# Mutations in a minibinder against the DnaA helix-turn-helix

The target is the DnaA protein helix-turn-helix from Nitrosomonadaceae.

Target sequence: MKFSSPERALGWAYETTSRPIVKISSVNDMREGNRAGGAGGNGELTAHDRHAQAALILSLCERVLPALHMAYVRIQFGREASGFDLLASHLAANFGTGLHSRRSIEKIIRAYCGEKIGLREIRKSMSCGMLKAVSYRNQAYDALDVIHAQAMDRLRMEMESRDLLPDSVAGQTG

Starting binder sequence: QYYYNFGLFIEAQGLIKRFRIAAKKKGLDRDAIEEFLERVDEEIEKSGRPLSEEVLDELAAKLKEWLASN

Folding the sequences together gives this model.
């Protein structure tokens, strides 16, 4: 299966691996000519094949991405807490201060990834003035934008070479 | 009938992120960049069209055009 972008491949892979191979249609399979079990023996093989491909995509990401980029991917696409330590430490180093707690930086990362965490909550967690909170958030967002772009550019190259993406992705602009 | 596809949503965010990087390299004002992006987001949402490859192409074109004009 080909994807139009590394973002779609990652979104699909994490969603697919979060679903059980045994699916809701197993109930339908038991009651009526089941699609997934009977006529859908192809459907069960397809679900198994999809899990296998999703695992290969995630394994590829683990192999080719730097640890920092993989930490970002786990948070943005996988909603996994395991990436926060490394990503937060990287951002903390870029700020060059001890004014911010690990939890405060993690709140900023969560807000970046789409959680509804407002600037007031970020400022309160950092115990700082509004101007500093805005500045730190903007700096973190700028760094995260770069991490995202770099990770996806690297994955695009690797996925093209494995026939997971169209070959002409180099003409695609951001 | 708005469709939400996580991968398409994140791909759209990727286009915006690359645009921000390019706009900042040109020295464009952060407030102007974000104001433009807010308008684009509102236009897409008000259109009622589901996020699709066609909508992403239109987004990419809008971003390129604005960047070239500023």

Every structure and outcome here is computed, and none comes from a binding measurement.

1. Would Leu15Ala+Ile21Thr be a stronger or weaker binding candidate than its parent, the starting design? Result: Weaker, the prediction suggests, with no reliable placement on the target. In the parent's first helix, Leu15 makes no steady target contact, while Ile21 rests against target Asp145 and Val146. A smaller, polar threonine may cover that patch poorly, though either mutation could be responsible.

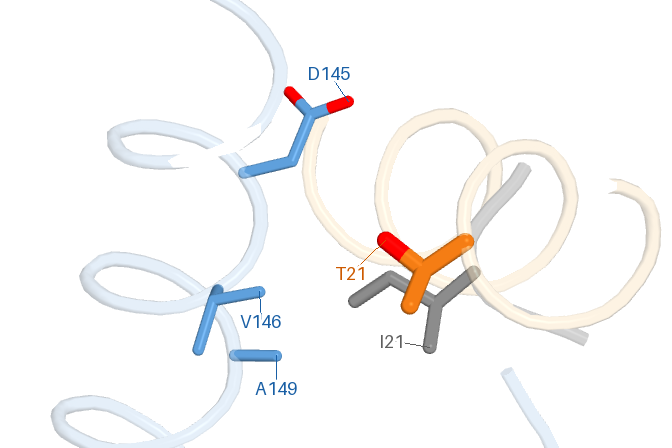
Ile21Thr, with the old side chain gray, the new one orange, and target Asp145, Val146 and Ala149 blue. Each close-up shows one of several predicted models, with close polar atoms joined by dashes; the description keeps to bonds found in a majority of the models.

2. True or false: Phe6Leu and the parent bind about equally? Result: True, as modelled, and the parent stays. In helix 1, Phe6 lies against target Gly11 and Phe77, whereas leucine only grazes target Gln76, Phe77 and Arg79. Binder Glu11 gains contact with target Glu7. The aromatic ring appears dispensable in this parent.

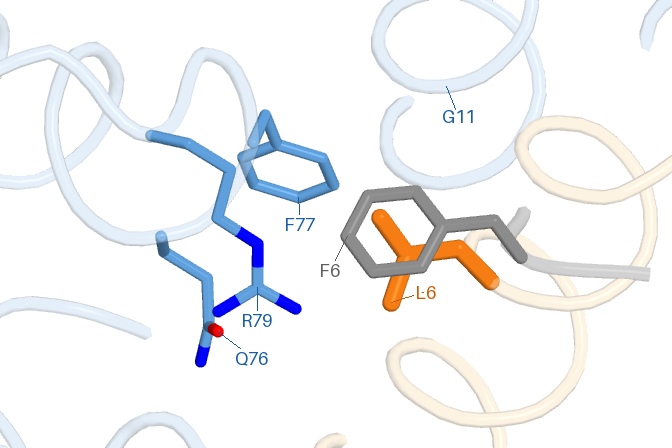
Phe6Leu beside target Gly11, Gln76, Phe77 and Arg79.

3. If Gly7Asn+Arg18Ile went into the binder, would the complex be more or less stable? Result: Less stable by prediction, and its arrangement is uncertain. In the parent's first helix, Gly7 brushes target Glu7 and Arg8, and Arg18 forms salt bridges with target Glu7 and Asp153. Isoleucine cannot pair with those acids, and asparagine may crowd the space glycine leaves.

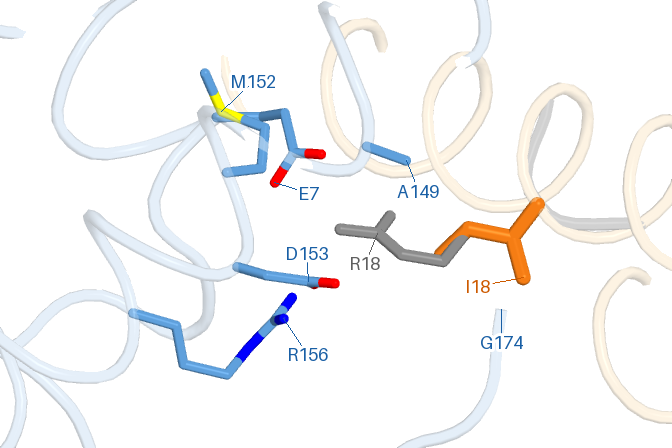
Arg18Ile near target Glu7, Asp153 and Arg156.

4. Following Glu11Trp+Lys17Tyr, how does the binder compare with the parent? Result: It is predicted to bind worse and cannot be placed with confidence. On helix 1, the parent's Glu11 hydrogen-bonds to target Ser5 and pairs with target Arg8, while its Lys17 hydrogen-bonds to target Tyr72 and Tyr112. Bulky, uncharged rings probably suit one or both polar sites poorly.

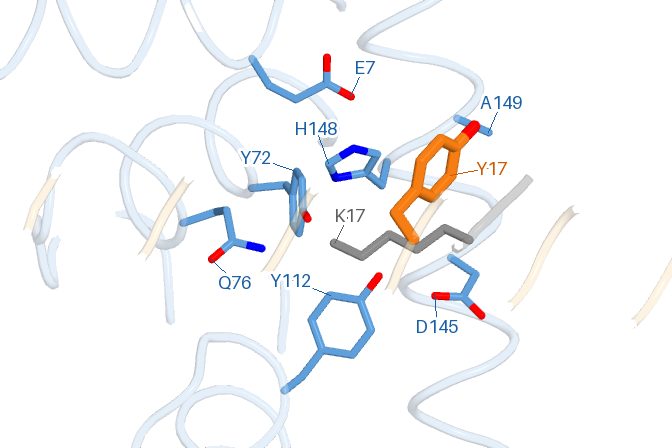
Lys17Tyr among target Tyr72, Tyr112, Asp145 and His148.

5. Would Arg30Gln+Lys64Leu make a stronger or weaker candidate? Result: Neither; predicted binding is equivalent, so the parent stays. In helix 2, glutamine keeps Arg30's contact with target Asn138 but loses its salt bridge to target Asp142. Binder position 64, in helix 3, has no steady contact either way. The binder shifts, and its Lys17 trades a hydrogen bond with target Tyr112 for one with Gln76.

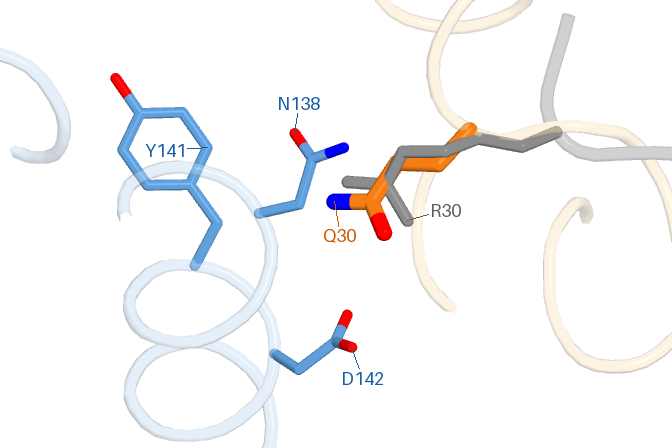
Arg30Gln beside target Asn138, Tyr141 and Asp142.

6. True or false: Arg30Pro+Leu56Ile binds about as well as the parent? Result: False; computed binding is worse, with no dependable structure for the complex. The parent's Leu56, in helix 3, only skims target Arg8. Since variant 5 tolerates losing Arg30's salt bridge, proline may instead disturb helix 2, although the isoleucine could also contribute.

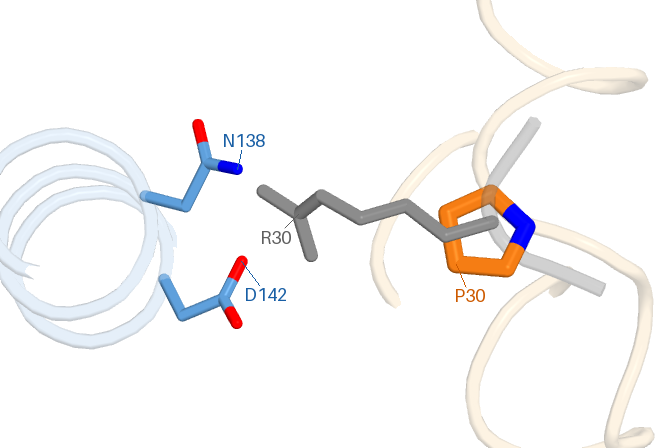
Arg30Pro beside target Asn138 and Asp142.

7. With Gly7Lys+Leu15Val in helix 1, would the complex be more or less stable? Result: Less stable, as predicted, leaving the new contacts uncertain. Lysine puts bulk and positive charge where glycine sits close to target Arg8. Binder Leu15 has no steady target contact, but valine is less suited to helices, so either change could hurt.

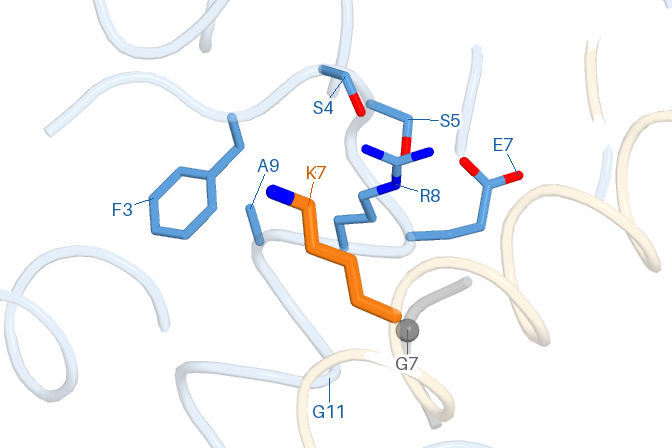
Gly7Lys near target Ser5, Glu7, Arg8 and Gly11.

8. After Arg18Lys+Arg30Glu, how does binding compare with the parent's? Result: It is expected to be worse, and no convincing binding position emerges. Lysine preserves the charge that Arg18 offers target Glu7 and Asp153, though with shorter reach. Glutamate reverses the charge facing target Asp142, making repulsion a plausible cause.

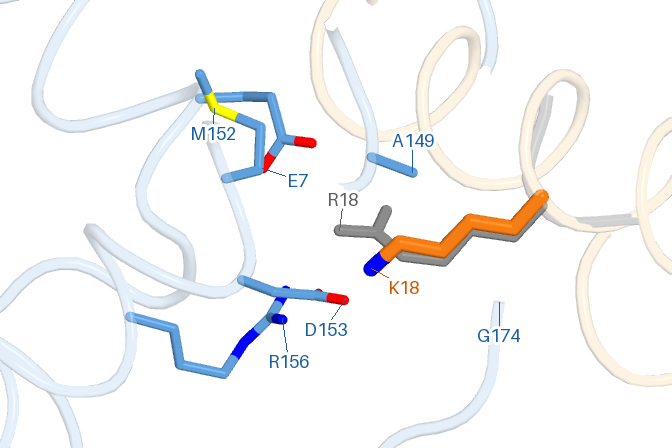
Arg18Lys near target Glu7, Asp153 and Arg156.

9. Would Lys17Asn be a stronger or weaker candidate? Result: Far stronger by prediction, and it becomes the parent. In helix 1, lysine hydrogen-bonds to target Tyr72 and Tyr112; asparagine bonds to target Tyr112 and His148. The binder repositions, gaining packing from Phe6 onto target Glu15 and Arg79 and from Ile10 onto target Gly11. Its Leu8 leaves target Arg8, and its Glu11 leaves target Ser5. The short, neutral amide may let the helix seat better.

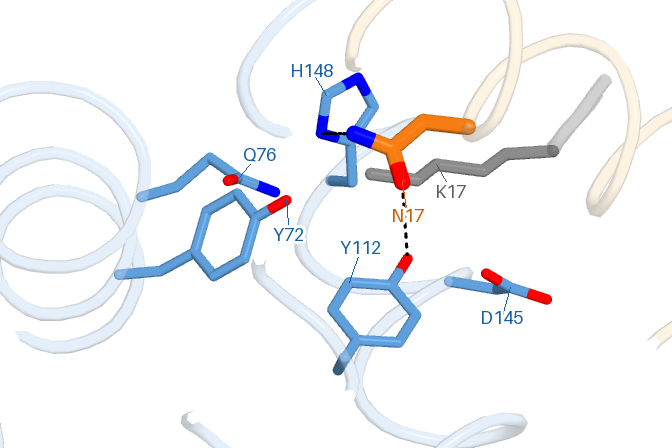
Lys17Asn among target Tyr72, Gln76, Tyr112 and His148.

10. True or false: Ile10Leu+Glu11Asp and the parent bind about equally? Result: False; the variant is modelled to bind better and becomes the parent. Both helix 1 positions keep their partners: leucine meets target Gly11 and Phe77, and aspartate pairs with target Arg8. Binder Asn17 switches a hydrogen bond from target His148 to Gln76, and binder Arg18 gains packing against target Glu7. Together the mutations may refine the fit while preserving the chemistry.

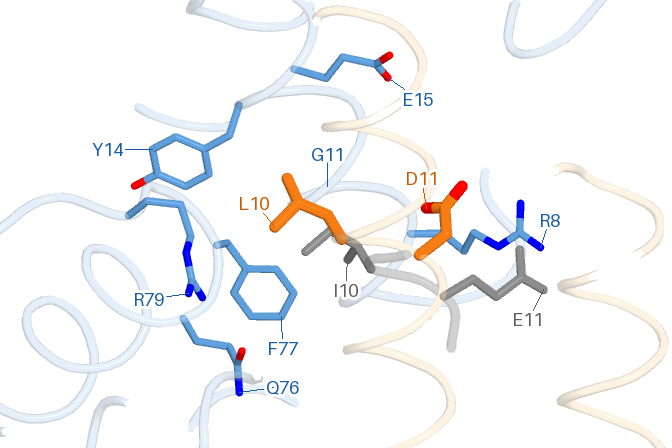
Ile10Leu+Glu11Asp beside target Arg8, Gly11 and Phe77.

11. If Tyr4Trp+Gln13Arg went into helix 1, would the complex be more or less stable? Result: Much less stable, the prediction says. Neither ring at binder position 4 steadily touches the target. Where Gln13 makes only glancing contact, arginine hydrogen-bonds to the backbone of target Tyr112 and Cys113. Binder Phe9 loses target Gly114, and binder Asn17 exchanges target Gln76 for Tyr72 and His148 as bonding partners. These contacts do not readily explain so large a decline.

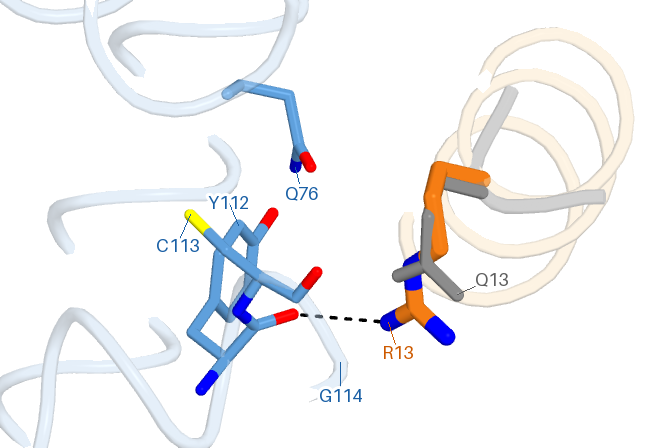
Gln13Arg beside target Gln76, Tyr112, Cys113 and Gly114.

12. Following Gly7Asn+Lys24Arg, how does the binder compare with the parent? Result: Its predicted binding is far worse. In helix 1, arginine retains Lys24's salt bridge with target Asp142, while position 7's faint contact moves from target Glu15 to Arg8. Binder Phe9 loses target Arg79, and binder Asn17 loses its bond to target Gln76. Variants 3 and 7 also suggest crowding at position 7, though none isolates it.

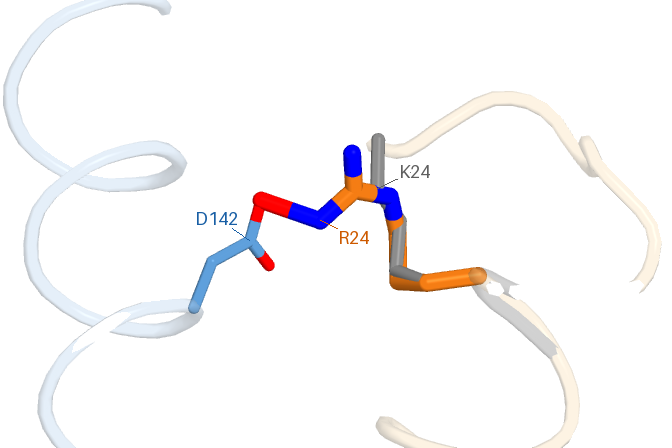
Lys24Arg beside target Asp142.

13. Would Asp11Glu+Gln13Arg be a stronger or weaker candidate? Result: Far weaker, as computed. In helix 1, glutamate keeps the salt bridge to target Arg8, and arginine again bonds to the backbone of target Tyr112. As in variant 11, binder Phe9 loses target Gly114 and binder Asn17 loses its bond to target Gln76. The shared arginine is the likelier cause, perhaps by disturbing nearby packing.

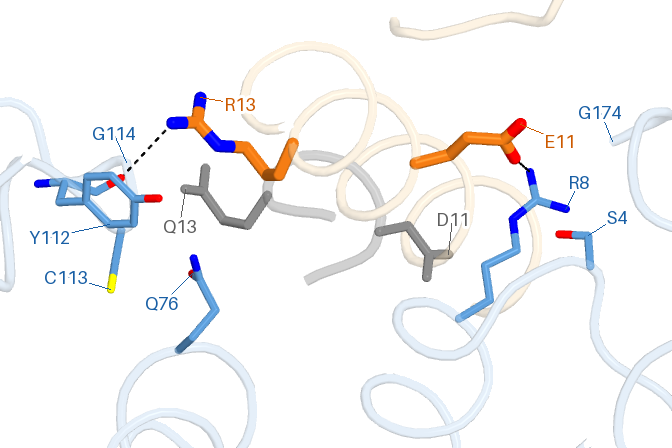
Asp11Glu+Gln13Arg near target Arg8, Tyr112, Cys113 and Gly114.

14. True or false: Gly14Thr+Asp31Asn binds about as well as the parent? Result: False; predicted binding is better, and this variant becomes the parent. In helix 1, threonine packs against target Glu7, which glycine hardly reaches. In helix 2, asparagine replaces a salt bridge to target Arg137 with a hydrogen bond and keeps the bond to target Asn138. Either change may improve the fit. Binder Asn17 returns from target Gln76 to His148, so the Gln76 bond appears inessential.

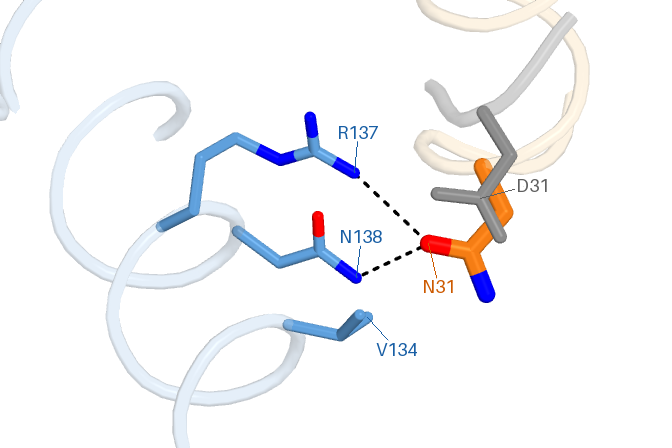
Asp31Asn beside target Val134, Arg137 and Asn138.

15. With Tyr2Ala+Gly7Ser in helix 1, would the complex be more or less stable? Result: About equally stable by prediction, so the parent stays. Binder position 2 has no steady target contact before or after. Serine lightly touches target Glu15 where glycine makes no lasting contact, and binder Leu10 loses target Gly11. A small side chain seems tolerable at position 7.

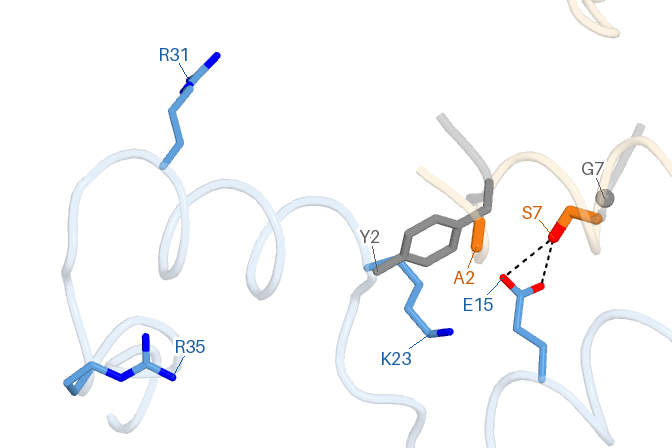
Tyr2Ala+Gly7Ser with target Glu15, Lys23, Arg31 and Arg35.

The best design overall is variant 14, carrying Ile10Leu+Glu11Asp+Gly14Thr+Lys17Asn+Asp31Asn. It is predicted to bind far better than the starting design, with a confidently modelled interface.

Final binder sequence: QYYYNFGLFLDAQTLINRFRIAAKKKGLDRNAIEEFLERVDEEIEKSGRPLSEEVLDELAAKLKEWLASN

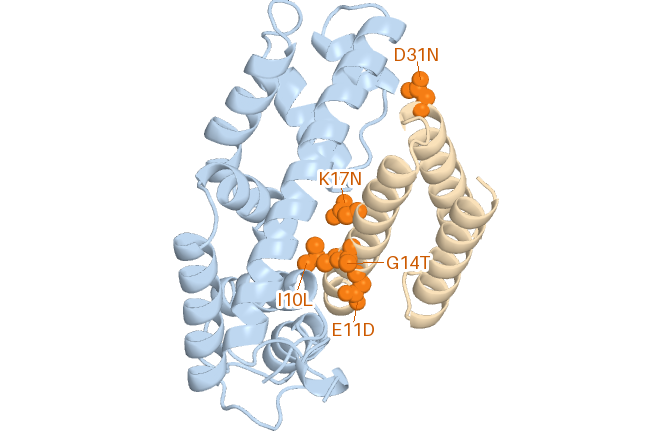
The final complex, with the target pale blue, the binder pale orange and side chains that differ from the start as orange spheres.

The predictions favor a first helix combining hydrophobic packing with compact polar residues. Binder Phe9 lies against target Arg79 and Gly114, Leu10 against target Gly11 and Phe77, and Ile21 against target Asp145, His148 and Ala149. The clearest preference is for asparagine over lysine at binder position 17, facing target His148. Binder Leu10 with Asp11, and Thr14 with Asn31, are supported only as pairs.

The favored design also matches charges: binder Asp11 meets target Arg8, Arg18 meets target Glu7, and Lys24 meets target Asp142. Binder Arg20 bonds to the backbone of target Tyr112. From helix 2, Arg30 pairs with target Asp142 and Asp145, though glutamine is tolerated there in the starting design; Asn31 bonds to target Arg137 and Asn138, Glu34 rests on target Arg137 and Tyr141, and Asp41 pairs with target Lys116.

On the evidence of paired mutations, the predictions favor keeping binder position 7 small and avoiding arginine at 13, large aromatics at 11 and 17, replacement of Arg18 or Ile21, and proline or glutamate at 30.